Side-chain preferences of an antibody Fv modelled against ApaG

The target was protein ApaG from Vibrio atlanticus: MDISTPCIKCQVHSKYIEEQSEPSKNRYVFAYIITIKNLSKTTVQLMSRSWLITDSNGKQLTIEGDGVVGQQPVIEANDEYTYTSGTVIETPVGVMQGHYVMTDHKGIDFITEVDPFRLAIPNILN

The starting Fv, with its heavy chain (HC) and light chain (LC) each numbered sequentially, was: VH: QVQLVQSGAEVKKPGASVKVSCKASGYTFYSYYIHWVRQAPGQGLEWMGYILPGSGKTKYNEKFKGKATMTSDTSASTAYMELSSLRSDDTAVYYCARNDKGSASLGYWGQGTTVTVSS VL: DIVMTQSPSTLSASVGDRVTITCKASQSIVRLVAWYQQKPGKAPKLLISDFGKLQSGVPSRFSGSGSGTEFTLTISSLQPDDFATYFCQQNYNDVSTFGQGTKLEIK

Backbone model:
Amino acid sequence: MDISTPCIKCQVHSKYIEEQSEPSKNRYVFAYIITIKNLSKTTVQLMSRSWLITDSNGKQLTIEGDGVVGQQPVIEANDEYTYTSGTVIETPVGVMQGHYVMTDHKGIDFITEVDPFRLAIPNILN
Amino acid sequence: QVQLVQSGAEVKKPGASVKVSCKASGYTFYSYYIHWVRQAPGQGLEWMGYILPGSGKTKYNEKFKGKATMTSDTSASTAYMELSSLRSDDTAVYYCARNDKGSASLGYWGQGTTVTVSS
Amino acid sequence: DIVMTQSPSTLSASVGDRVTITCKASQSIVRLVAWYQQKPGKAPKLLISDFGKLQSGVPSRFSGSGSGTEFTLTISSLQPDDFATYFCQQNYNDVSTFGQGTKLEIK
């Protein structure tokens, strides 16, 4: 009997979009590509998202909404779902974190956390 | 393969209503928004709103609130858009569309339904 | 509402020409800007999606770019099949807005 929350892993890659950014106006555009891997034996569905974005000045933005990019994807056992979205921050470095609300095969909601990930322009070492 | 097949052309008199259907196939119907887009003769595209078929949640462009009603039937994999109190300036082609997988862009479109309102 | 102002409204060009079509957003957006091609009597076709991604089956002569609030579709060398109407679309915050369109005509 499996009574545990389904095992879901999130893999995130962020990318600075230089051609869309205007550093002289404190406008730094990032894409993030998220792959959601269903490592459980049963189907899950992503229902909603919640994000906290913190820039280097400590300014915070919260984003909540149904689905992702016009979808509430159904992710089969041992399958994955990938999507791309973006954000703008006022500093060359920031952090994004949050969670998804998901539904298991029995219709029971559970939370999948997304570990904090960095939004940074290239070559920011110091 | 993903397909969106819309109902046929309609000719209506002012004051009537019309219900356009959009039958979806080739994917899990309740996992994608269905958008509705209007194009009046010789004009550009206007986003009317969307429906999330599983929950029935909708979002309307303010211009079309009170004019358009979006519904769906998950068992039939069909989205509907009803226009009420038709006027001649409601004459247009009406498209349904679905997001591309993993993107907010509209990758799949129905063939369009021409609604003509004339006296 | 974010307004997408598309220019020019009509563009005349010859086969082999390089053309650009511009959309300007009325304010700063977190951008998901798409470009569509539409031929008479047909539904729009997605060419360029988020961040300039070229859709499968779309020729590499099409490209999308942006700078600030301006977003550009470029066709590097026009072919006969490219004469059509083009629309930009923004998709910020689950609200969608189209530009008014650019008709690309043979010169």

All structures and binding effects described here were predicted by computation, and none was measured in a laboratory.

The first mutant combined HC D100Q with LC R31N. HC Asp100 had hydrogen-bonded through its backbone to target Gln71, and LC Arg31 had rested against target Gln20. In silico the mutant matched the starting design, which remained the current lead. HC Gln100 scarcely reached its partner, while LC Asn31 kept the Gln20 contact, which apparently needed no positive charge.

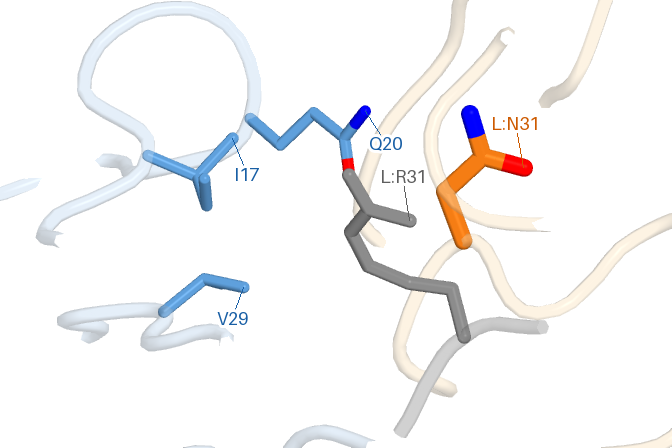
LC R31N beside target Ile17, Gln20 and Val29, with the old side chain gray, the new one orange and target residues blue. Each close-up shows one of several predicted models, with close polar atoms joined by dashes; the description keeps to bonds found in a majority of the models.

LC R31N was next paired with HC Y30I, replacing a CDR-H1 tyrosine that lay against target Gln45 and Val74. This mutant outperformed the start in silico and became the current lead. HC Ile30 still touched Val74, its backbone now bonded to Gln45, and HC Ser31 bonded to the Val74 backbone. A compact hydrophobic residue may have seated the loop better, although neither mutation was tested alone.

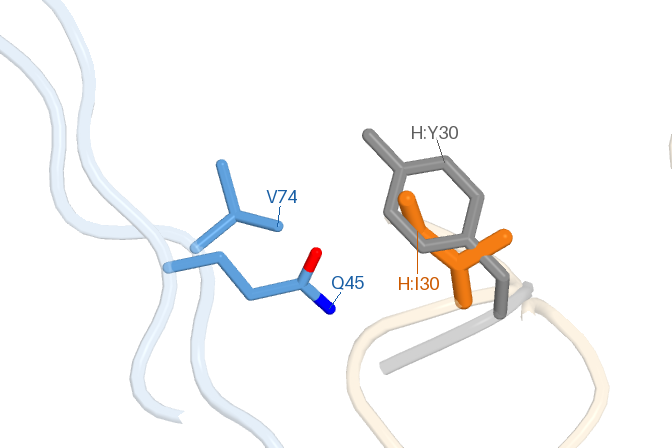
HC Y30I with target Gln45 and Val74.

HC S31V, G102L and A104M were introduced together. The serine had bonded to target Gln72 and Val74, the glycine to target Gln71 and Thr84, and the alanine had touched target Val69. The combination underperformed severely in silico. HC Leu102 met target Tyr81 and Tyr83 but lost both backbone bonds, HC Val31 lacked the hydroxyl for bonding to Val74, and HC Met104 added contact with target Gly70. Extra hydrophobic contact seemingly could not replace the hydrogen bonds.

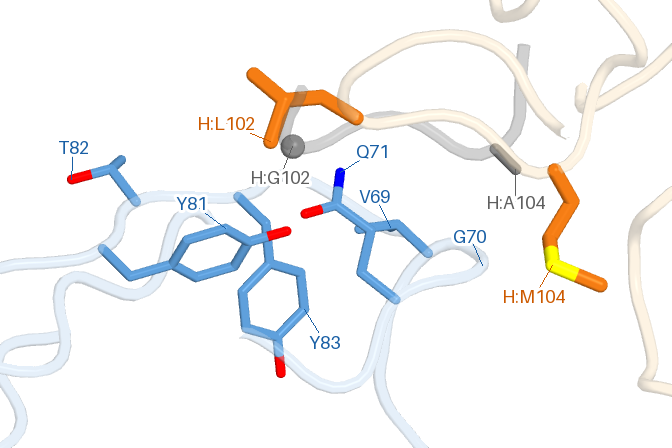
HC G102L and A104M near target Val69, Gly70, Tyr81 and Tyr83.

In CDR-H3, HC N99T and K101E replaced residues touching target Gly70 and Tyr81, respectively. The pair underperformed the current lead in silico. HC Thr99 bonded to target Gly70 and Gln71, but HC Glu101 left Tyr81, perhaps because a carboxylate suits an aromatic face less well than lysine does.

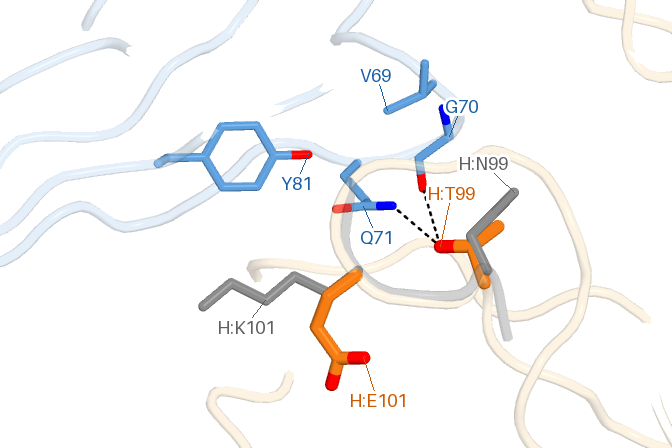
HC N99T and K101E with target Gly70, Gln71 and Tyr81.

HC T28S shortened a residue lying on target Val74, while LC V30I lengthened one against target Gly86 and Thr87. This mutant underperformed in silico. LC Ile30 exchanged Thr87 for target Val29, and HC Ser28, Ile30 and Ser31 all loosened their hold on Val74. The threonine methyl group may have helped to position CDR-H1.

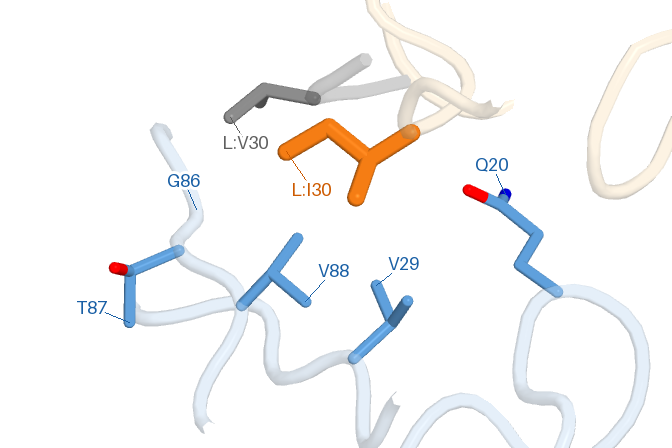
LC V30I near target Val29, Gly86 and Thr87, with the old binder laid onto the new pose.

Another mutant carried HC Y33A, N99T and S103T. The tyrosine had contacted target Asp66, Gly70 and Gln71, the asparagine Gly70, and the serine backbone Gln71. It outperformed the current lead in silico, and all three mutations were carried forward. HC Ala33 and Thr103 kept their backbone bonds, HC Thr99 and Leu52 engaged Gln71, and HC Ser55 bonded to target Gln72. Removing the ring plausibly let CDR-H2 approach this target loop.

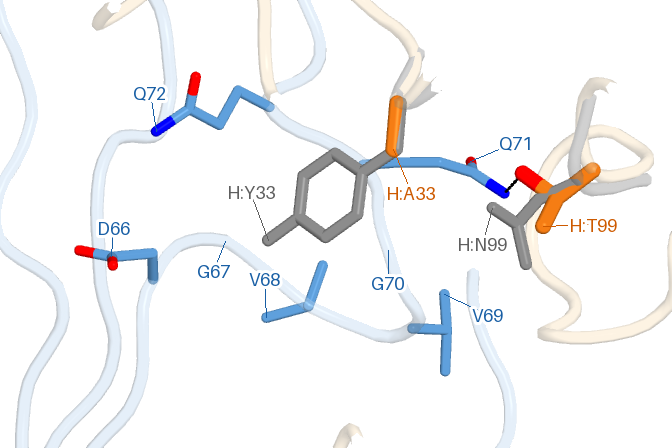
HC Y33A and N99T along target Asp66 to Gln72.

HC D100Q and T103S altered two residues whose backbones bonded to target Gln71. The result was level with the current lead in silico and was not retained. Both bonds persisted, consistent with main-chain contacts that depended little on these side chains.

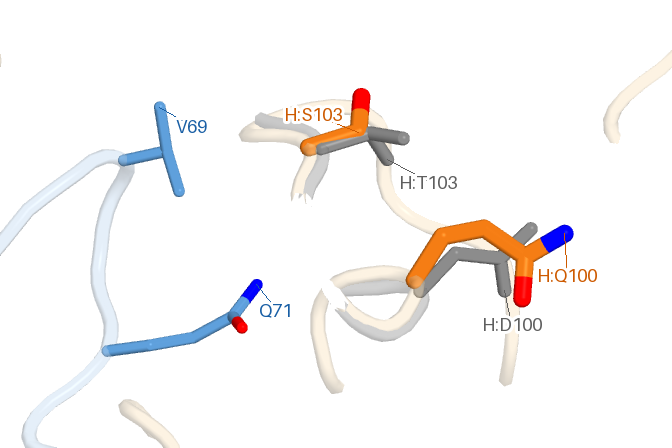
HC T103S and D100Q with target Val69 and Gln71.

HC K57N replaced a lysine salt-bridged to target Asp66, and LC L32R a leucine that only grazed target Ser85. Together they underperformed in silico. Each new residue hydrogen-bonded to the same partner, but this probably failed to offset the loss of the charge pair and of the bond between HC Gly102 and target Thr84.

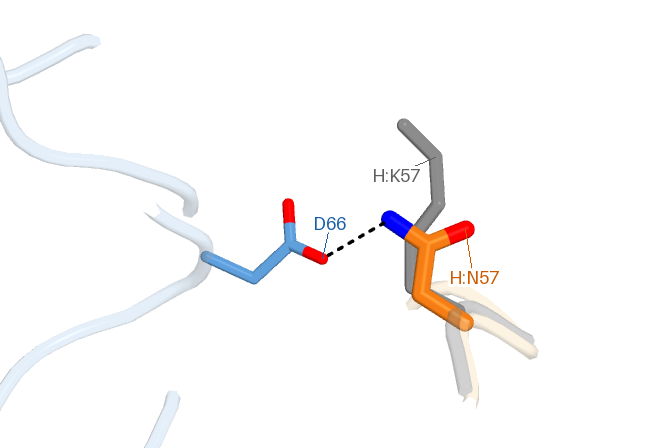
HC K57N facing target Asp66.

Within CDR-H1, HC T28W and Y32N changed residues resting on target Val74 and Gln71, respectively. The mutant underperformed in silico by a wide margin. HC Trp28 bonded to target Glu76 and HC Asn32 to Gln71, yet HC Ser31 lost its bond to Val74 and HC Lys57 its salt bridge. Redistributing aromatic bulk may have shifted the heavy-chain loops.

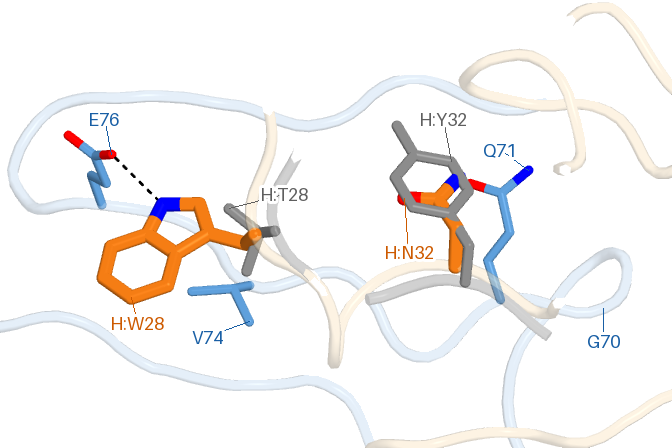
HC T28W and Y32N among target Gln71, Val74 and Glu76.

HC T99N and T103S restored the starting residues at two positions that bonded to target Gln71. This mutant slightly outperformed the current lead in silico and replaced it. HC Asn99 lay against target Gly70 and HC Ser103 kept the backbone bond, which did not obviously explain the gain. Only HC Y33A now remained of the earlier triple mutation, identifying it as the useful change.

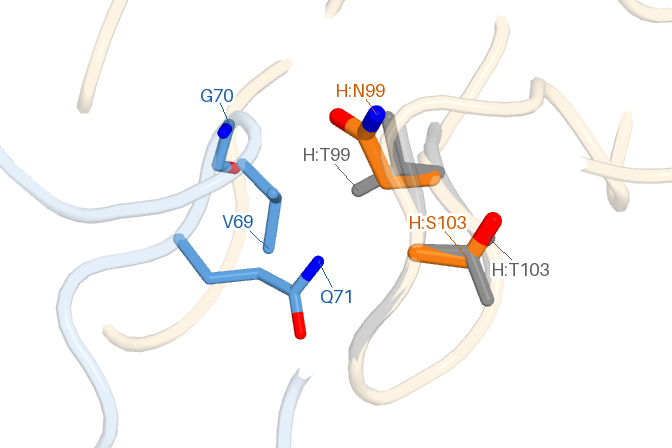
HC T99N and T103S beside target Val69, Gly70 and Gln71.

HC G54A, at a glycine on the fringe of target Gln45, Met47 and Gln72, was combined with HC N99T at the target Gly70 contact. In silico, the pair underperformed. HC Ala54 remained peripheral and HC Thr99 bonded to target Gln71, while the salt bridge to target Asp66 and the backbone bond to target Thr84 disappeared. Either mutation could have disturbed loop geometry.

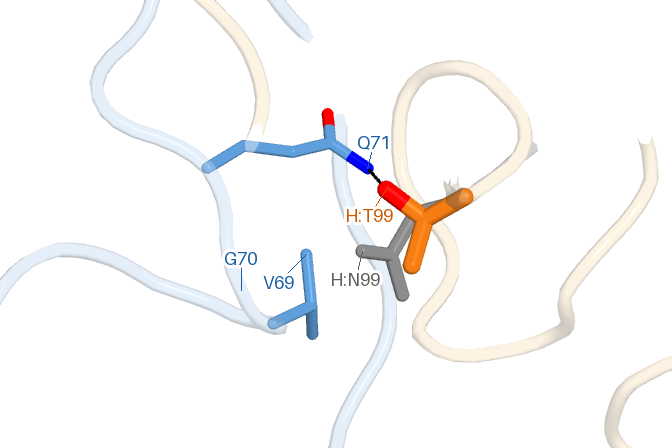
HC N99T with target Val69, Gly70 and Gln71.

HC N99T was also tested with HC I30T, where isoleucine had touched target Val74 and bonded to target Gln45. This mutant underperformed the current lead in silico. HC Thr99 again exchanged target Gly70 for Gln71, and HC Thr30 kept its backbone bond but lost Val74, suggesting that a small polar residue covered this hydrophobic spot poorly.

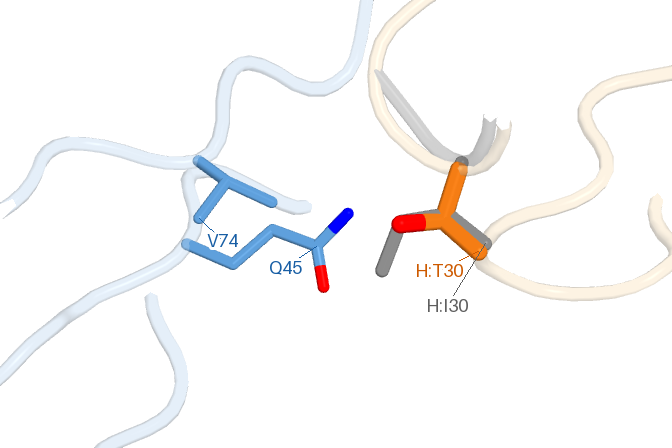
HC I30T next to target Gln45 and Val74.

HC S31L and K101Y replaced the serine bonded to target Gln72 and Val74 and the lysine lying on target Tyr81. The mutant greatly underperformed in silico. HC Tyr101 kept Tyr81 and bonded to the target Thr82 backbone. HC Leu31 touched target Pro73 and Val74, but the hydroxyl bond was gone and HC Thr28 and Ile30 lost Val74, pointing to a displaced CDR-H1.

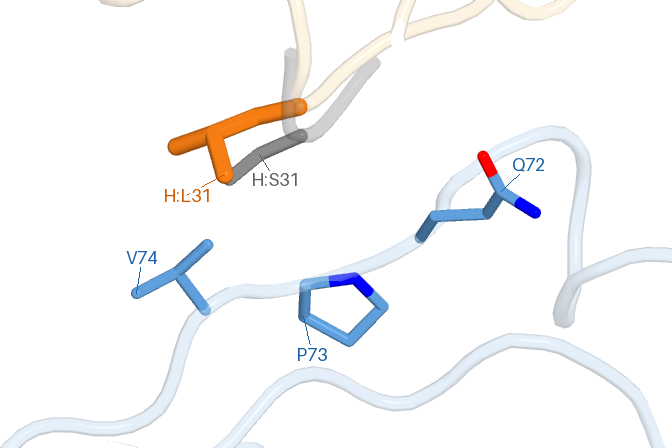
HC S31L with target Gln72, Pro73 and Val74.

HC K101Y then accompanied LC V30W and N31S. The valine had touched target Val29, Gly86 and Thr87, and the asparagine target Gln20. Performance in silico was essentially unchanged, so the current lead stood. LC Trp30 bonded to the Gly86 backbone while LC Ser31 largely released Gln20, possibly an even exchange. HC Tyr101 repeated its contacts, making HC S31L the likelier cause of the preceding loss.

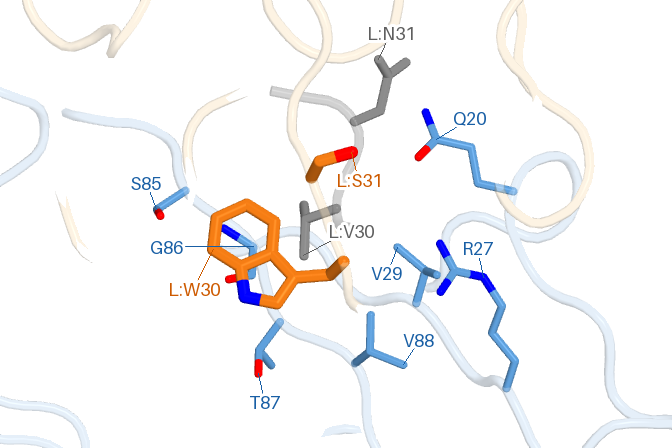
LC V30W and N31S near target Gln20, Gly86, Thr87 and Val88.

HC K57Q and A104W changed the salt-bridge partner of target Asp66 and the alanine against target Val69. The mutant was on a par with the current lead in silico and was set aside. HC Gln57 bonded to target Asp66 and Gln72, and HC Trp104 covered target Val69 and Gly70, which together may have compensated for the lost charge pair.

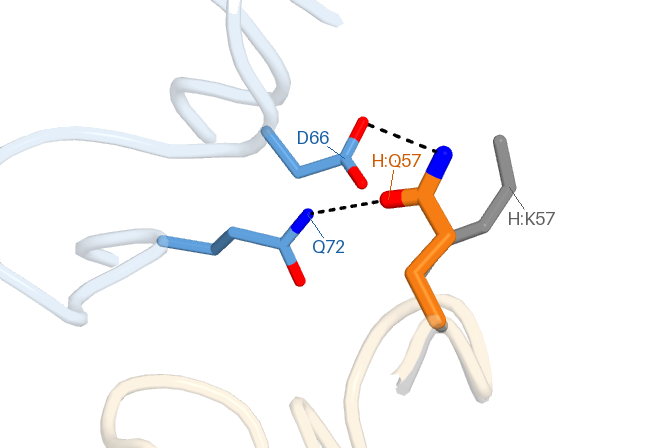
HC K57Q with target Asp66 and Gln72.

HC K101L, at the target Tyr81 contact, was paired with LC F51W, where phenylalanine lay against target Ile17, Ala31 and Thr84. No clear difference emerged in silico, and neither mutation was kept. HC Leu101 retained Tyr81, suggesting that nonpolar contact sufficed there. LC Trp51 exchanged Ile17 for target Gly86. The Asp66 salt bridge and Thr84 backbone bond were lost without evident cost, which the contacts did not explain.

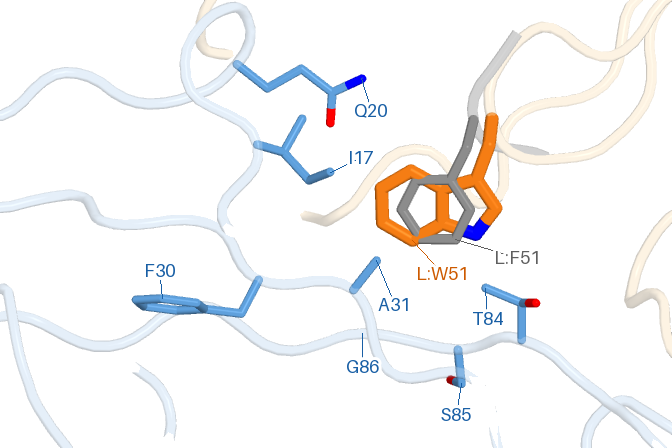
LC F51W among target Ile17, Ala31, Thr84 and Gly86.

HC A33K and LC S28E placed charges at residues touching target Gly70 and Arg27, respectively. In silico this mutant underperformed heavily. LC Glu28 formed a salt bridge with Arg27 and HC Lys33 kept the Gly70 contacts, but HC Leu52 left target Gln71 and HC Ser55 lost its backbone bond to target Gln72. Both lost contacts had appeared with HC Ala33, so renewed bulk probably held CDR-H2 away.

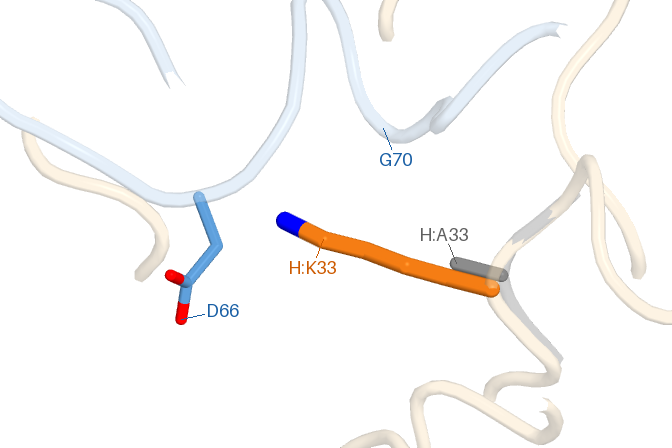
HC A33K beside target Asp66 and Gly70.

HC I30S and G102K replaced the isoleucine on target Val74 and the glycine bonded to target Gln71 and Thr84. The pair underperformed sharply in silico. HC Ser30 lost Val74, and HC Lys102 touched target Thr82 but made neither backbone bond. Weakening two loops at once likely accounted for the size of the drop.

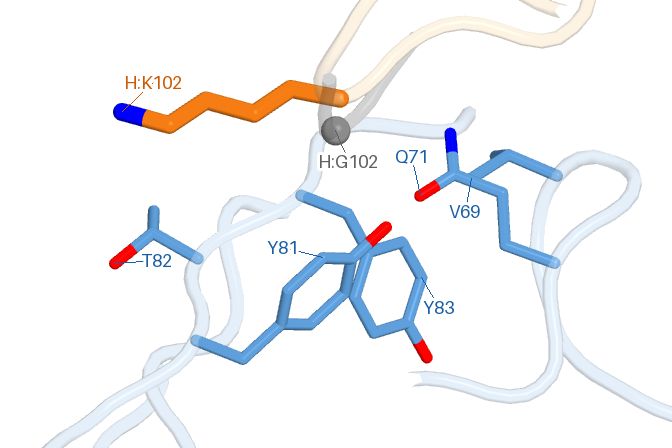
HC G102K with target Gln71, Tyr81, Thr82 and Tyr83.

HC G102Y altered the same glycine, together with HC N99T at the target Gly70 contact. This mutant underperformed the current lead in silico by a large margin. HC Thr99 stayed on Gly70, whereas HC Tyr102 lost both backbone bonds and hardly reached target Gln71. As with leucine and lysine, a large side chain appeared incompatible with the close approach of CDR-H3.

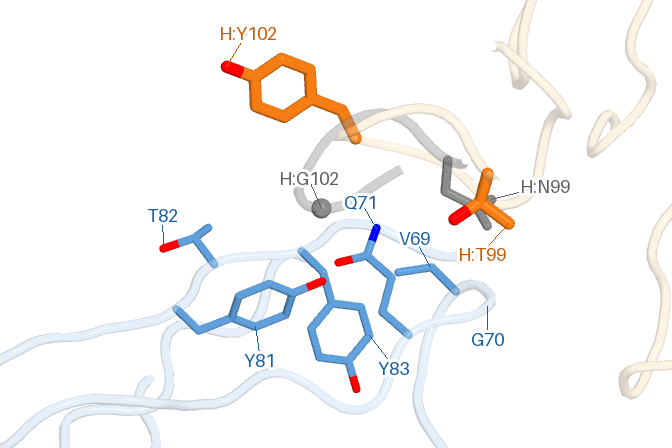
HC G102Y and N99T near target Gly70, Gln71, Tyr81 and Tyr83.

The best design overall carried HC Y30I, HC Y33A and LC R31N. It far outperformed the start in silico, with a confidently predicted interface, and its sequence was: VH: QVQLVQSGAEVKKPGASVKVSCKASGYTFISYAIHWVRQAPGQGLEWMGYILPGSGKTKYNEKFKGKATMTSDTSASTAYMELSSLRSDDTAVYYCARNDKGSASLGYWGQGTTVTVSS VL: DIVMTQSPSTLSASVGDRVTITCKASQSIVNLVAWYQQKPGKAPKLLISDFGKLQSGVPSRFSGSGSGTEFTLTISSLQPDDFATYFCQQNYNDVSTFGQGTKLEIK

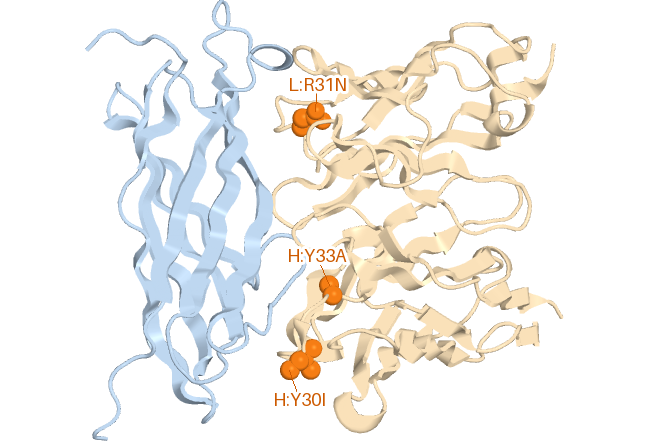
The whole final complex, with ApaG pale blue, the Fv pale orange and side chains that differ from the start as orange spheres.

Taken together, the predictions favored a binder that held the target loop from Val69 to Val74 largely through backbone hydrogen bonds. Small residues suited that approach: alanine at HC 33, serine at HC 31, and glycine at HC 102, which also bonded to target Thr84. Target Val74 was best served by HC Thr28 and a hydrophobic HC Ile30, target Gln71 by HC Tyr32, and target Gly70 by asparagine rather than threonine at HC 99.

Around this core the predictions allowed more variety. Target Asp66 accepted lysine or glutamine at HC 57, and target Tyr81 accepted lysine, leucine or tyrosine at HC 101. The target strand from Thr84 to Val88 suited valine or tryptophan at LC 30 and an aromatic ring at LC 51. Although most preferences were inferred from combined mutations, the predictions argued against bulk at HC 31, 33 and 102, small polar residues at HC 30, and glutamate at HC 101.